# Interface edits in a minibinder against a bacterial monooxygenase

## The starting interface

The starting design was a 79-residue minibinder directed at a bacterial antibiotic biosynthesis monooxygenase. Nothing was measured experimentally: all structures and binding effects were computational predictions.

Target sequence: MNVYHIWCELKEGARDSEFADAVHAYLGGLKAEGAITGYRLTRRKLGLGHPSLPEWHITIDFEDMAQMDRAFAQVSTRADPVEGLHHAVNSRVGHVFFALYRDFPDPGRVYGEERF

Starting binder: SEEETRAIKERIAQELADLVKDPEIAEQVKEIVLRPDITPLEIAVLAGALFAHGDFYLKGSPESQRRSYRRIRELVAQL

The two are predicted to dock like this:
Amino acid sequence: MNVYHIWCELKEGARDSEFADAVHAYLGGLKAEGAITGYRLTRRKLGLGHPSLPEWHITIDFEDMAQMDRAFAQVSTRADPVEGLHHAVNSRVGHVFFALYRDFPDPGRVYGEERF
Amino acid sequence: SEEETRAIKERIAQELADLVKDPEIAEQVKEIVLRPDITPLEIAVLAGALFAHGDFYLKGSPESQRRSYRRIRELVAQL
């Protein structure tokens, strides 16, 4: 499984329920059409966590790199409705970190190979 | 040919780095694109991720970014 991670802070004045609704509309739509395998929206609990980690955390699951490429192309080149739904999320965000992760050990990993 | 592939990858790396706002991230992008073992599909995904976060990470207007993304996709298709 490939897992795309997003950590973000909301803009001042943005409402948490409206942000959550926008995320579910956007990513839920992508999931329903098979563009992503799954997603999860989480928010820091108790304030517990390293101060450099933003408050909100989203994970997006992709079966393979081909699914991921198609999904990003859909987001980055299409007009409505995908563009409008993506904008509804991004317009509420003030700061974002992202990273691509994968299940480990990855398929075909040979014991003793200490490479990327 | 290997020379053509390297030249296309170098062009992709430089074009992406020129678009990225933060110099440290721009250098990381260049390093990733120029890895000997990177595939065209992996380059396409890297580009897609950057452009999906273009409001935060990239220079230019949304329309300018869409044109740049299309150009990058065309270069990747040549690999």

The binder's third helix supplied most of the contacts, running from the target's helical Met65–Phe72 stretch to the strands bearing Tyr4, Val96 and Phe98. Its fourth helix lay against the target's Asp69–Thr77 stretch, and a loop reached target Phe116. Each variant was made from, and compared with, the best design so far, termed the baseline.

## Along the target's helical face

The Tyr69→Gln variant was predicted to bind more weakly than the baseline. In the binder's fourth helix, tyrosine had rested on target Ala73, Ser76 and Thr77, whereas glutamine only grazed Ser76. The broad ring probably covered this surface better than a flexible amide could.

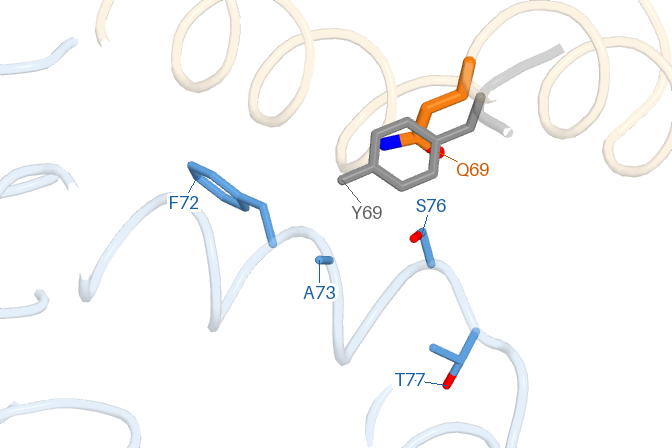
Binder Tyr69→Gln near target Phe72, Ala73, Ser76 and Thr77, with the old side chain gray, the new one orange and target residues blue. Throughout, dashed lines are the polar contacts of just the one model drawn; the text goes by what most predictions agree on, which may be fewer bonds.

Val45→Ile was probably a neutral change for predicted binding. Both third-helix residues contacted target Met65, Met68, Asp69 and Phe72, so the extra carbon found no new partner, while binder Leu41 lost touch with target Ala66. Valine was retained.

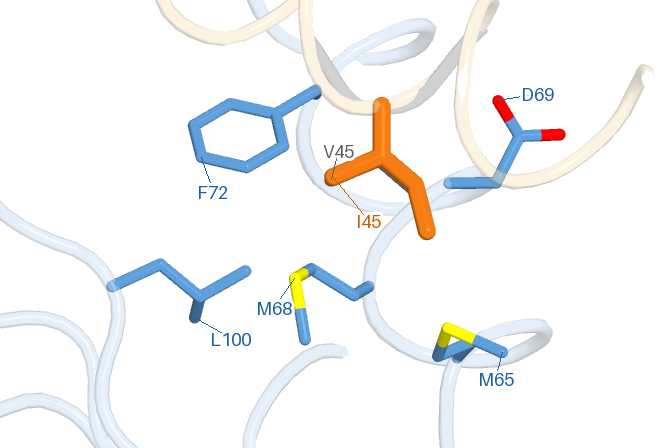
Binder Val45→Ile with target Met65, Met68, Asp69, Phe72 and Leu100.

For Phe51→Tyr, computed binding was essentially unaffected. This third-helix ring had only brushed target Ser76, and the hydroxyl added an equally faint contact with Arg78. The position appeared peripheral, and phenylalanine stayed.

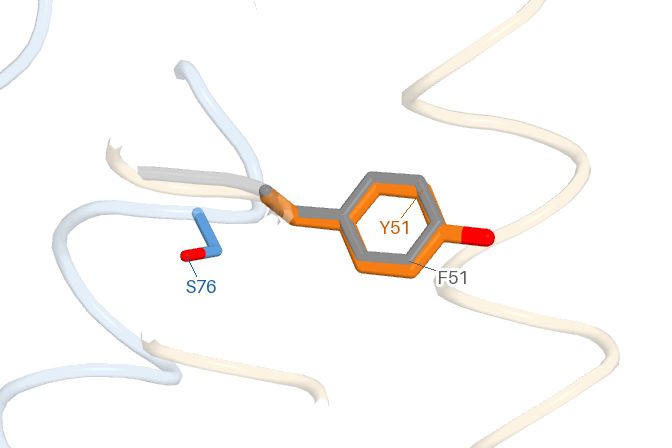
Binder Phe51→Tyr beside target Ser76.

## Across the target's strands

With Ala49→Leu in the binder, modelled binding worsened. Leucine kept alanine's contacts with target Tyr4 and Phe72 and reached Phe98, but binder Ala52 separated from target Phe72, and binder Tyr57 stopped packing against target Val96. The larger side chain may have propped the third helix away from the surface.

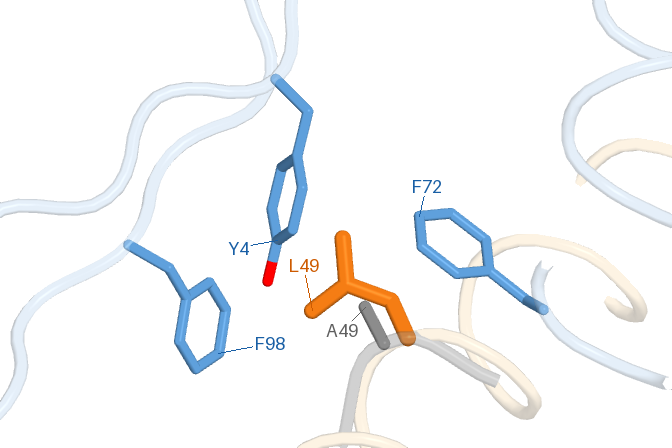
Binder Ala49→Leu among target Tyr4, Phe72 and Phe98.

Carrying Phe56→Glu, the binder was expected to attach about as firmly as before. Phenylalanine, further along the third helix, had covered target Asn90, Val93 and Val96. Glutamate instead lay against His95 and hydrogen-bonded to it and to the Val96 backbone, while binder His53 lost its packing against target Tyr4. The polar gains apparently offset the losses, and the edit was not adopted.

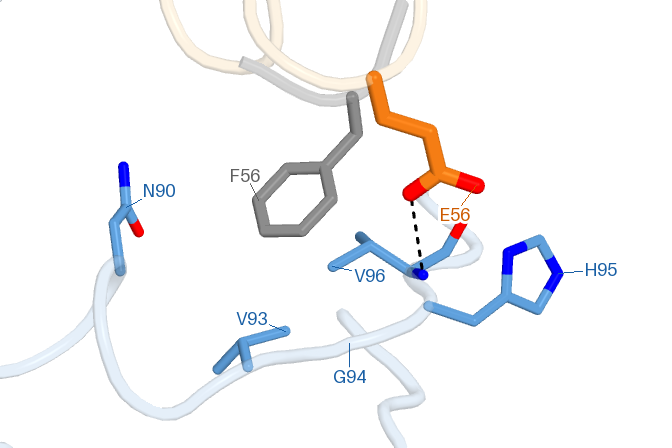
Binder Phe56→Glu with target Asn90 and Val93 through Val96.

Phe56→Tyr was computed to be unfavorable for binding. Tyrosine hydrogen-bonded to the target's Val93 backbone and touched Gly94 and Val96, but gave up the packing against Asn90 and Val93. Accommodating the hydroxyl may have pulled the ring from a better seat.

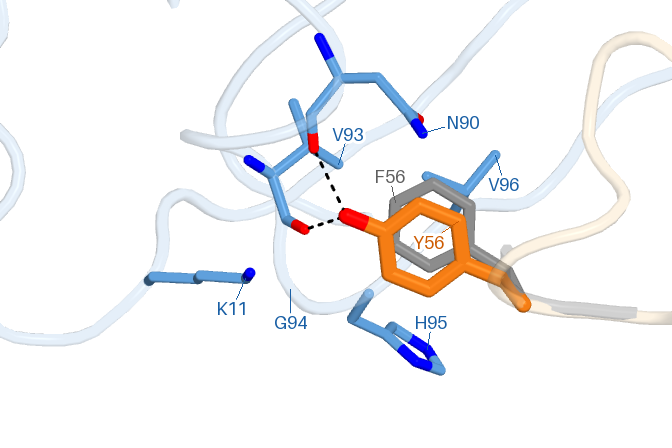
Binder Phe56→Tyr with target Lys11, Asn90 and Val93 through Val96.

The Phe56→Arg variant had weaker predicted binding than the baseline. Arginine hydrogen-bonded to the target backbone at Asn90, Val93 and Gly94, and both it and binder Asp55 bonded to Asn90. However, binder His53 lost packing against target Tyr4 and Ile6, as did binder Tyr57 against target Val96. The added bonds seemingly could not repay the disturbance to these neighbors.

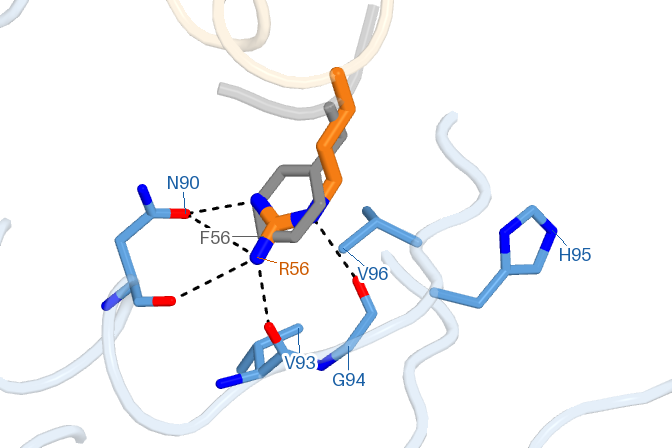
Binder Phe56→Arg with target Asn90 and Val93 through Val96.

His53→Gln probably made a better binder, according to the prediction. Glutamine preserved histidine's hydrogen bond to target Tyr4 and its contact with Phe98, while giving up packing against Tyr4 and Ile6. Nearby, the binder's Ala49 backbone bonded to target Tyr4, its Leu50 met target Phe98, and its Asp55 bonded to target Asn90. The flexible amide may have let the third helix settle more closely. This variant became the baseline.

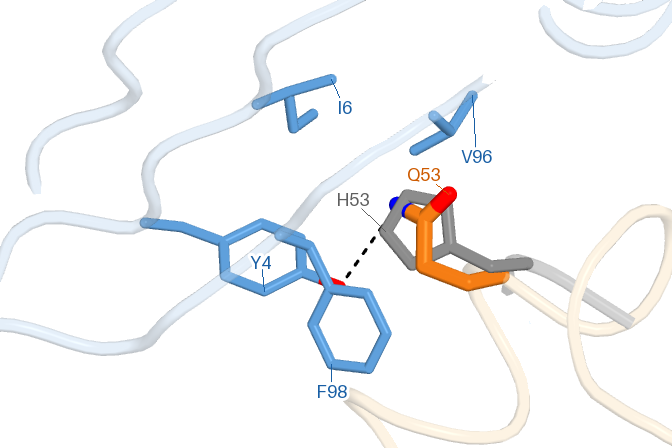
Binder His53→Gln with target Tyr4, Ile6, Val96 and Phe98.

## Flanks of the central contact

For Tyr69→Thr, the prediction was poorer binding. The short side chain scarcely reached target Ser76 and left Ala73 and Thr77 uncovered, again suggesting that the ring's area mattered. The bond from binder Asp55 to target Asn90 also disappeared.

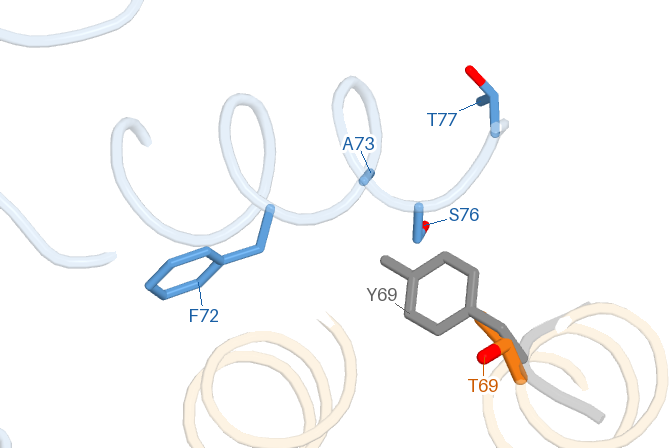
Binder Tyr69→Thr near target Phe72, Ala73, Ser76 and Thr77.

With Phe56→Leu, computed binding declined. Leucine touched the same target residues, Asn90, Val93 and Val96, and the binder's Ala52 backbone gained a bond to target His86. Binder Leu41 and Asp55 lost their links to target Ala66 and Asn90, respectively. These changes offered no clear explanation, although leucine may have covered the patch less fully.

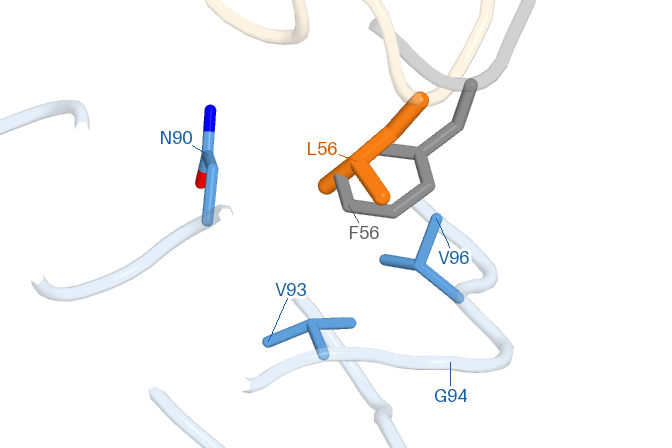
Binder Phe56→Leu with target Asn90, Val93, Gly94 and Val96.

Carrying Gly48→Lys, the binder was predicted to attach far less firmly. Glycine, in the third helix, had made only glancing contact with target Phe72. Lysine lay across target Asp69, Phe72 and Ala73, with a salt bridge to Asp69 and a backbone hydrogen bond to Ser76. Binder Gln65 also bonded to target Arg78. Yet binder Ala49 lost both its bond and its packing with target Tyr4, and binder Leu41 left target Ala66, suggesting that the long side chain displaced the helix.

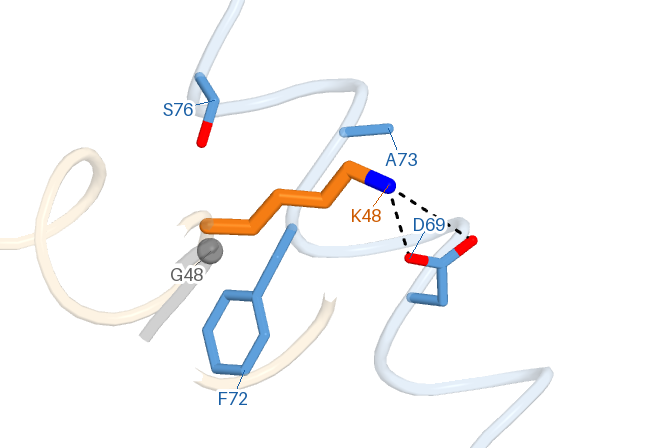
Binder Gly48→Lys with target Asp69, Phe72, Ala73 and Ser76.

Arg73→Met was strongly unfavorable for modelled binding. The fourth-helix arginine had formed a salt bridge with target Asp69, which uncharged methionine merely skimmed. Binder Ala52 gained contacts with target Val75 and His86, but binder Ala49 and Leu50 parted from target Tyr4 and Phe98, respectively. The charge pair may therefore have helped orient the whole binder.

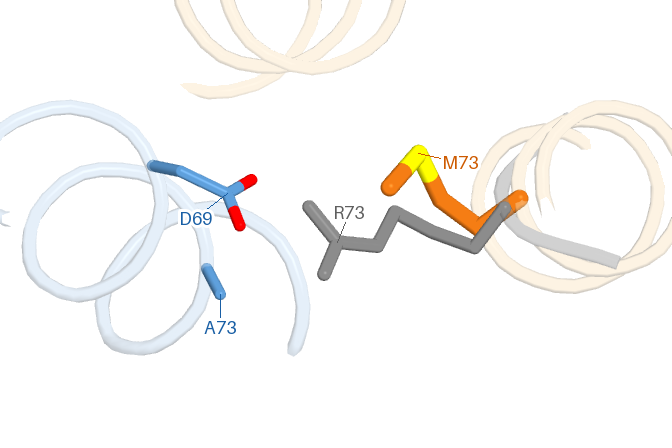
Binder Arg73→Met near target Asp69 and Ala73.

The Tyr69→His variant was expected to bind more weakly than the baseline. Histidine touched and hydrogen-bonded to target Ser76 but missed Ala73 and Thr77, and binder Asp55 lost its bond to target Asn90. Like glutamine and threonine, this smaller ring apparently could not match tyrosine's coverage.

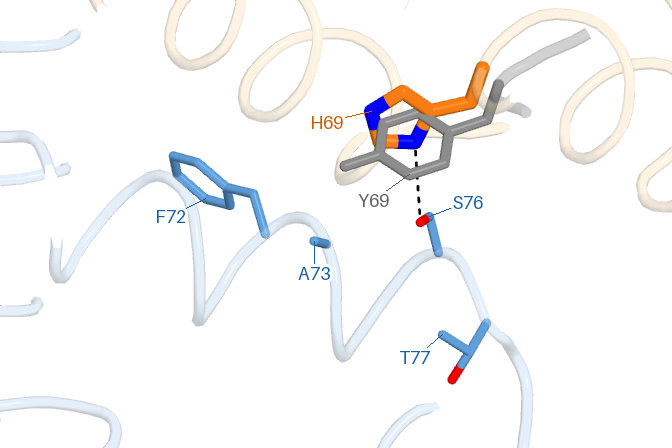
Binder Tyr69→His near target Phe72, Ala73, Ser76 and Thr77.

## The loop and the aromatic center

Arg35→Phe was predicted to be roughly neutral. The loop arginine had leaned on target Phe116; phenylalanine did likewise and also touched Arg115. Binder Ile38 joined the Phe116 contact, while the bond between binder Asp55 and target Asn90 lapsed. Extra packing at this edge seemed to count for little, and arginine was kept.

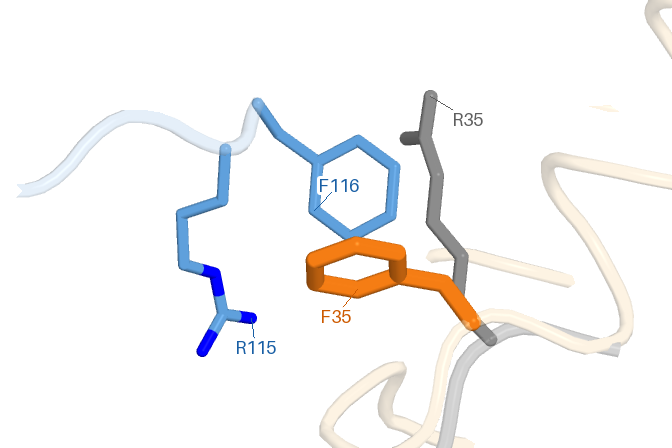
Binder Arg35→Phe with target Arg115 and Phe116.

For Ala52→Val, computed binding improved. Alanine had reached only target Phe72, whereas valine also contacted Tyr4 and Val75, with no contacts lost elsewhere. Its two methyl groups probably filled a small hydrophobic gap beneath the third helix. The edit joined Gln53 in the baseline.

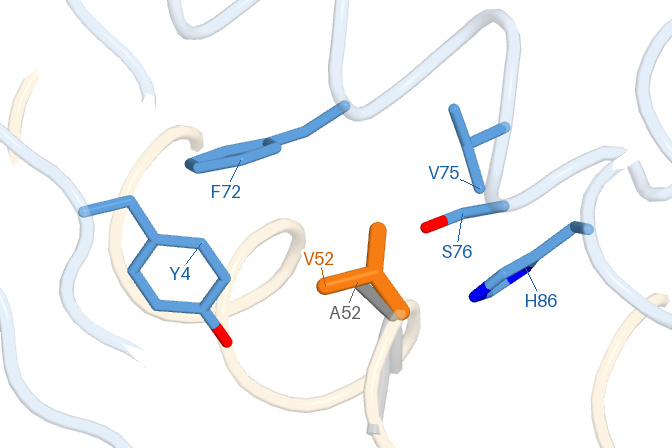
Binder Ala52→Val with target Tyr4, Phe72, Val75, Ser76 and His86.

With Arg35→Tyr, predicted binding held steady. Tyrosine took over arginine's contact with target Phe116, and binder Ile38 again joined in. As with phenylalanine, an aromatic ring here offered no evident advantage, so the baseline stood.

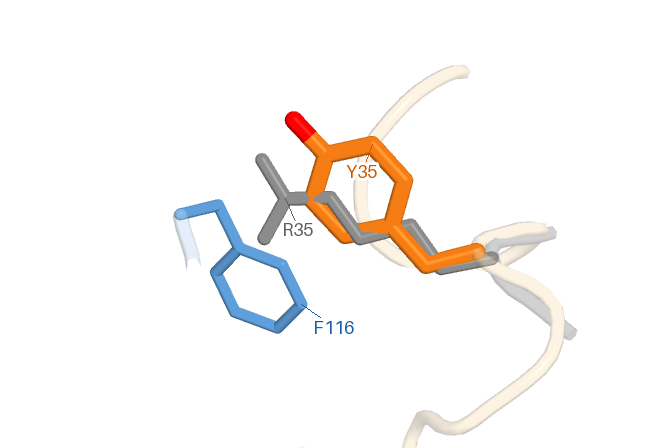
Binder Arg35→Tyr beside target Phe116.

## The resulting interface

The best design carried Ala52→Val + His53→Gln and was predicted to bind far better than the starting design, with a confidently modelled interface.

Final binder: SEEETRAIKERIAQELADLVKDPEIAEQVKEIVLRPDITPLEIAVLAGALFVQGDFYLKGSPESQRRSYRRIRELVAQL

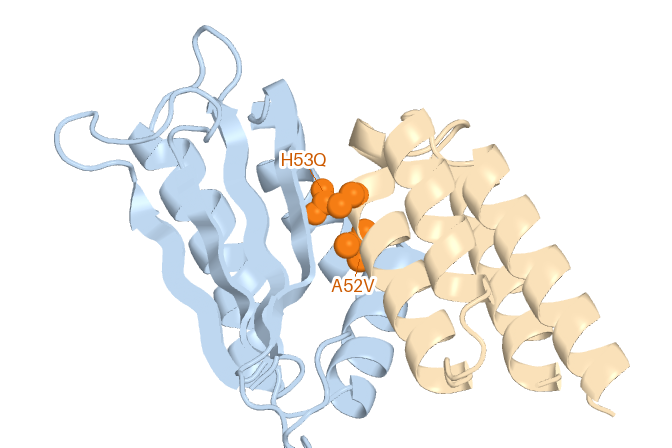
The final complex, with the target pale blue, the binder pale orange and the side chains that differ from the start shown as orange spheres.

Overall, the predictions favored a third helix seated closely against target Tyr4, Phe72 and Phe98. That meant keeping binder Gly48 and Ala49 small, placing a compact hydrophobe such as valine at 52, and using glutamine at 53 to hydrogen-bond with target Tyr4. Valine or isoleucine served at binder position 45. On the fourth helix, the predictions favored Tyr69 for broad coverage and Arg73 for its salt bridge with target Asp69.

Binder position 56 accepted phenylalanine or, in the His53 background, glutamate, while positions 35 and 51 tolerated the aromatic replacements tried. The predictions argued against bulk at 48 or 49, smaller side chains at 69, loss of charge at 73, and tyrosine, arginine or leucine at 56. New hydrogen bonds or salt bridges did not ensure better predicted binding, particularly when neighboring residues lost their packing.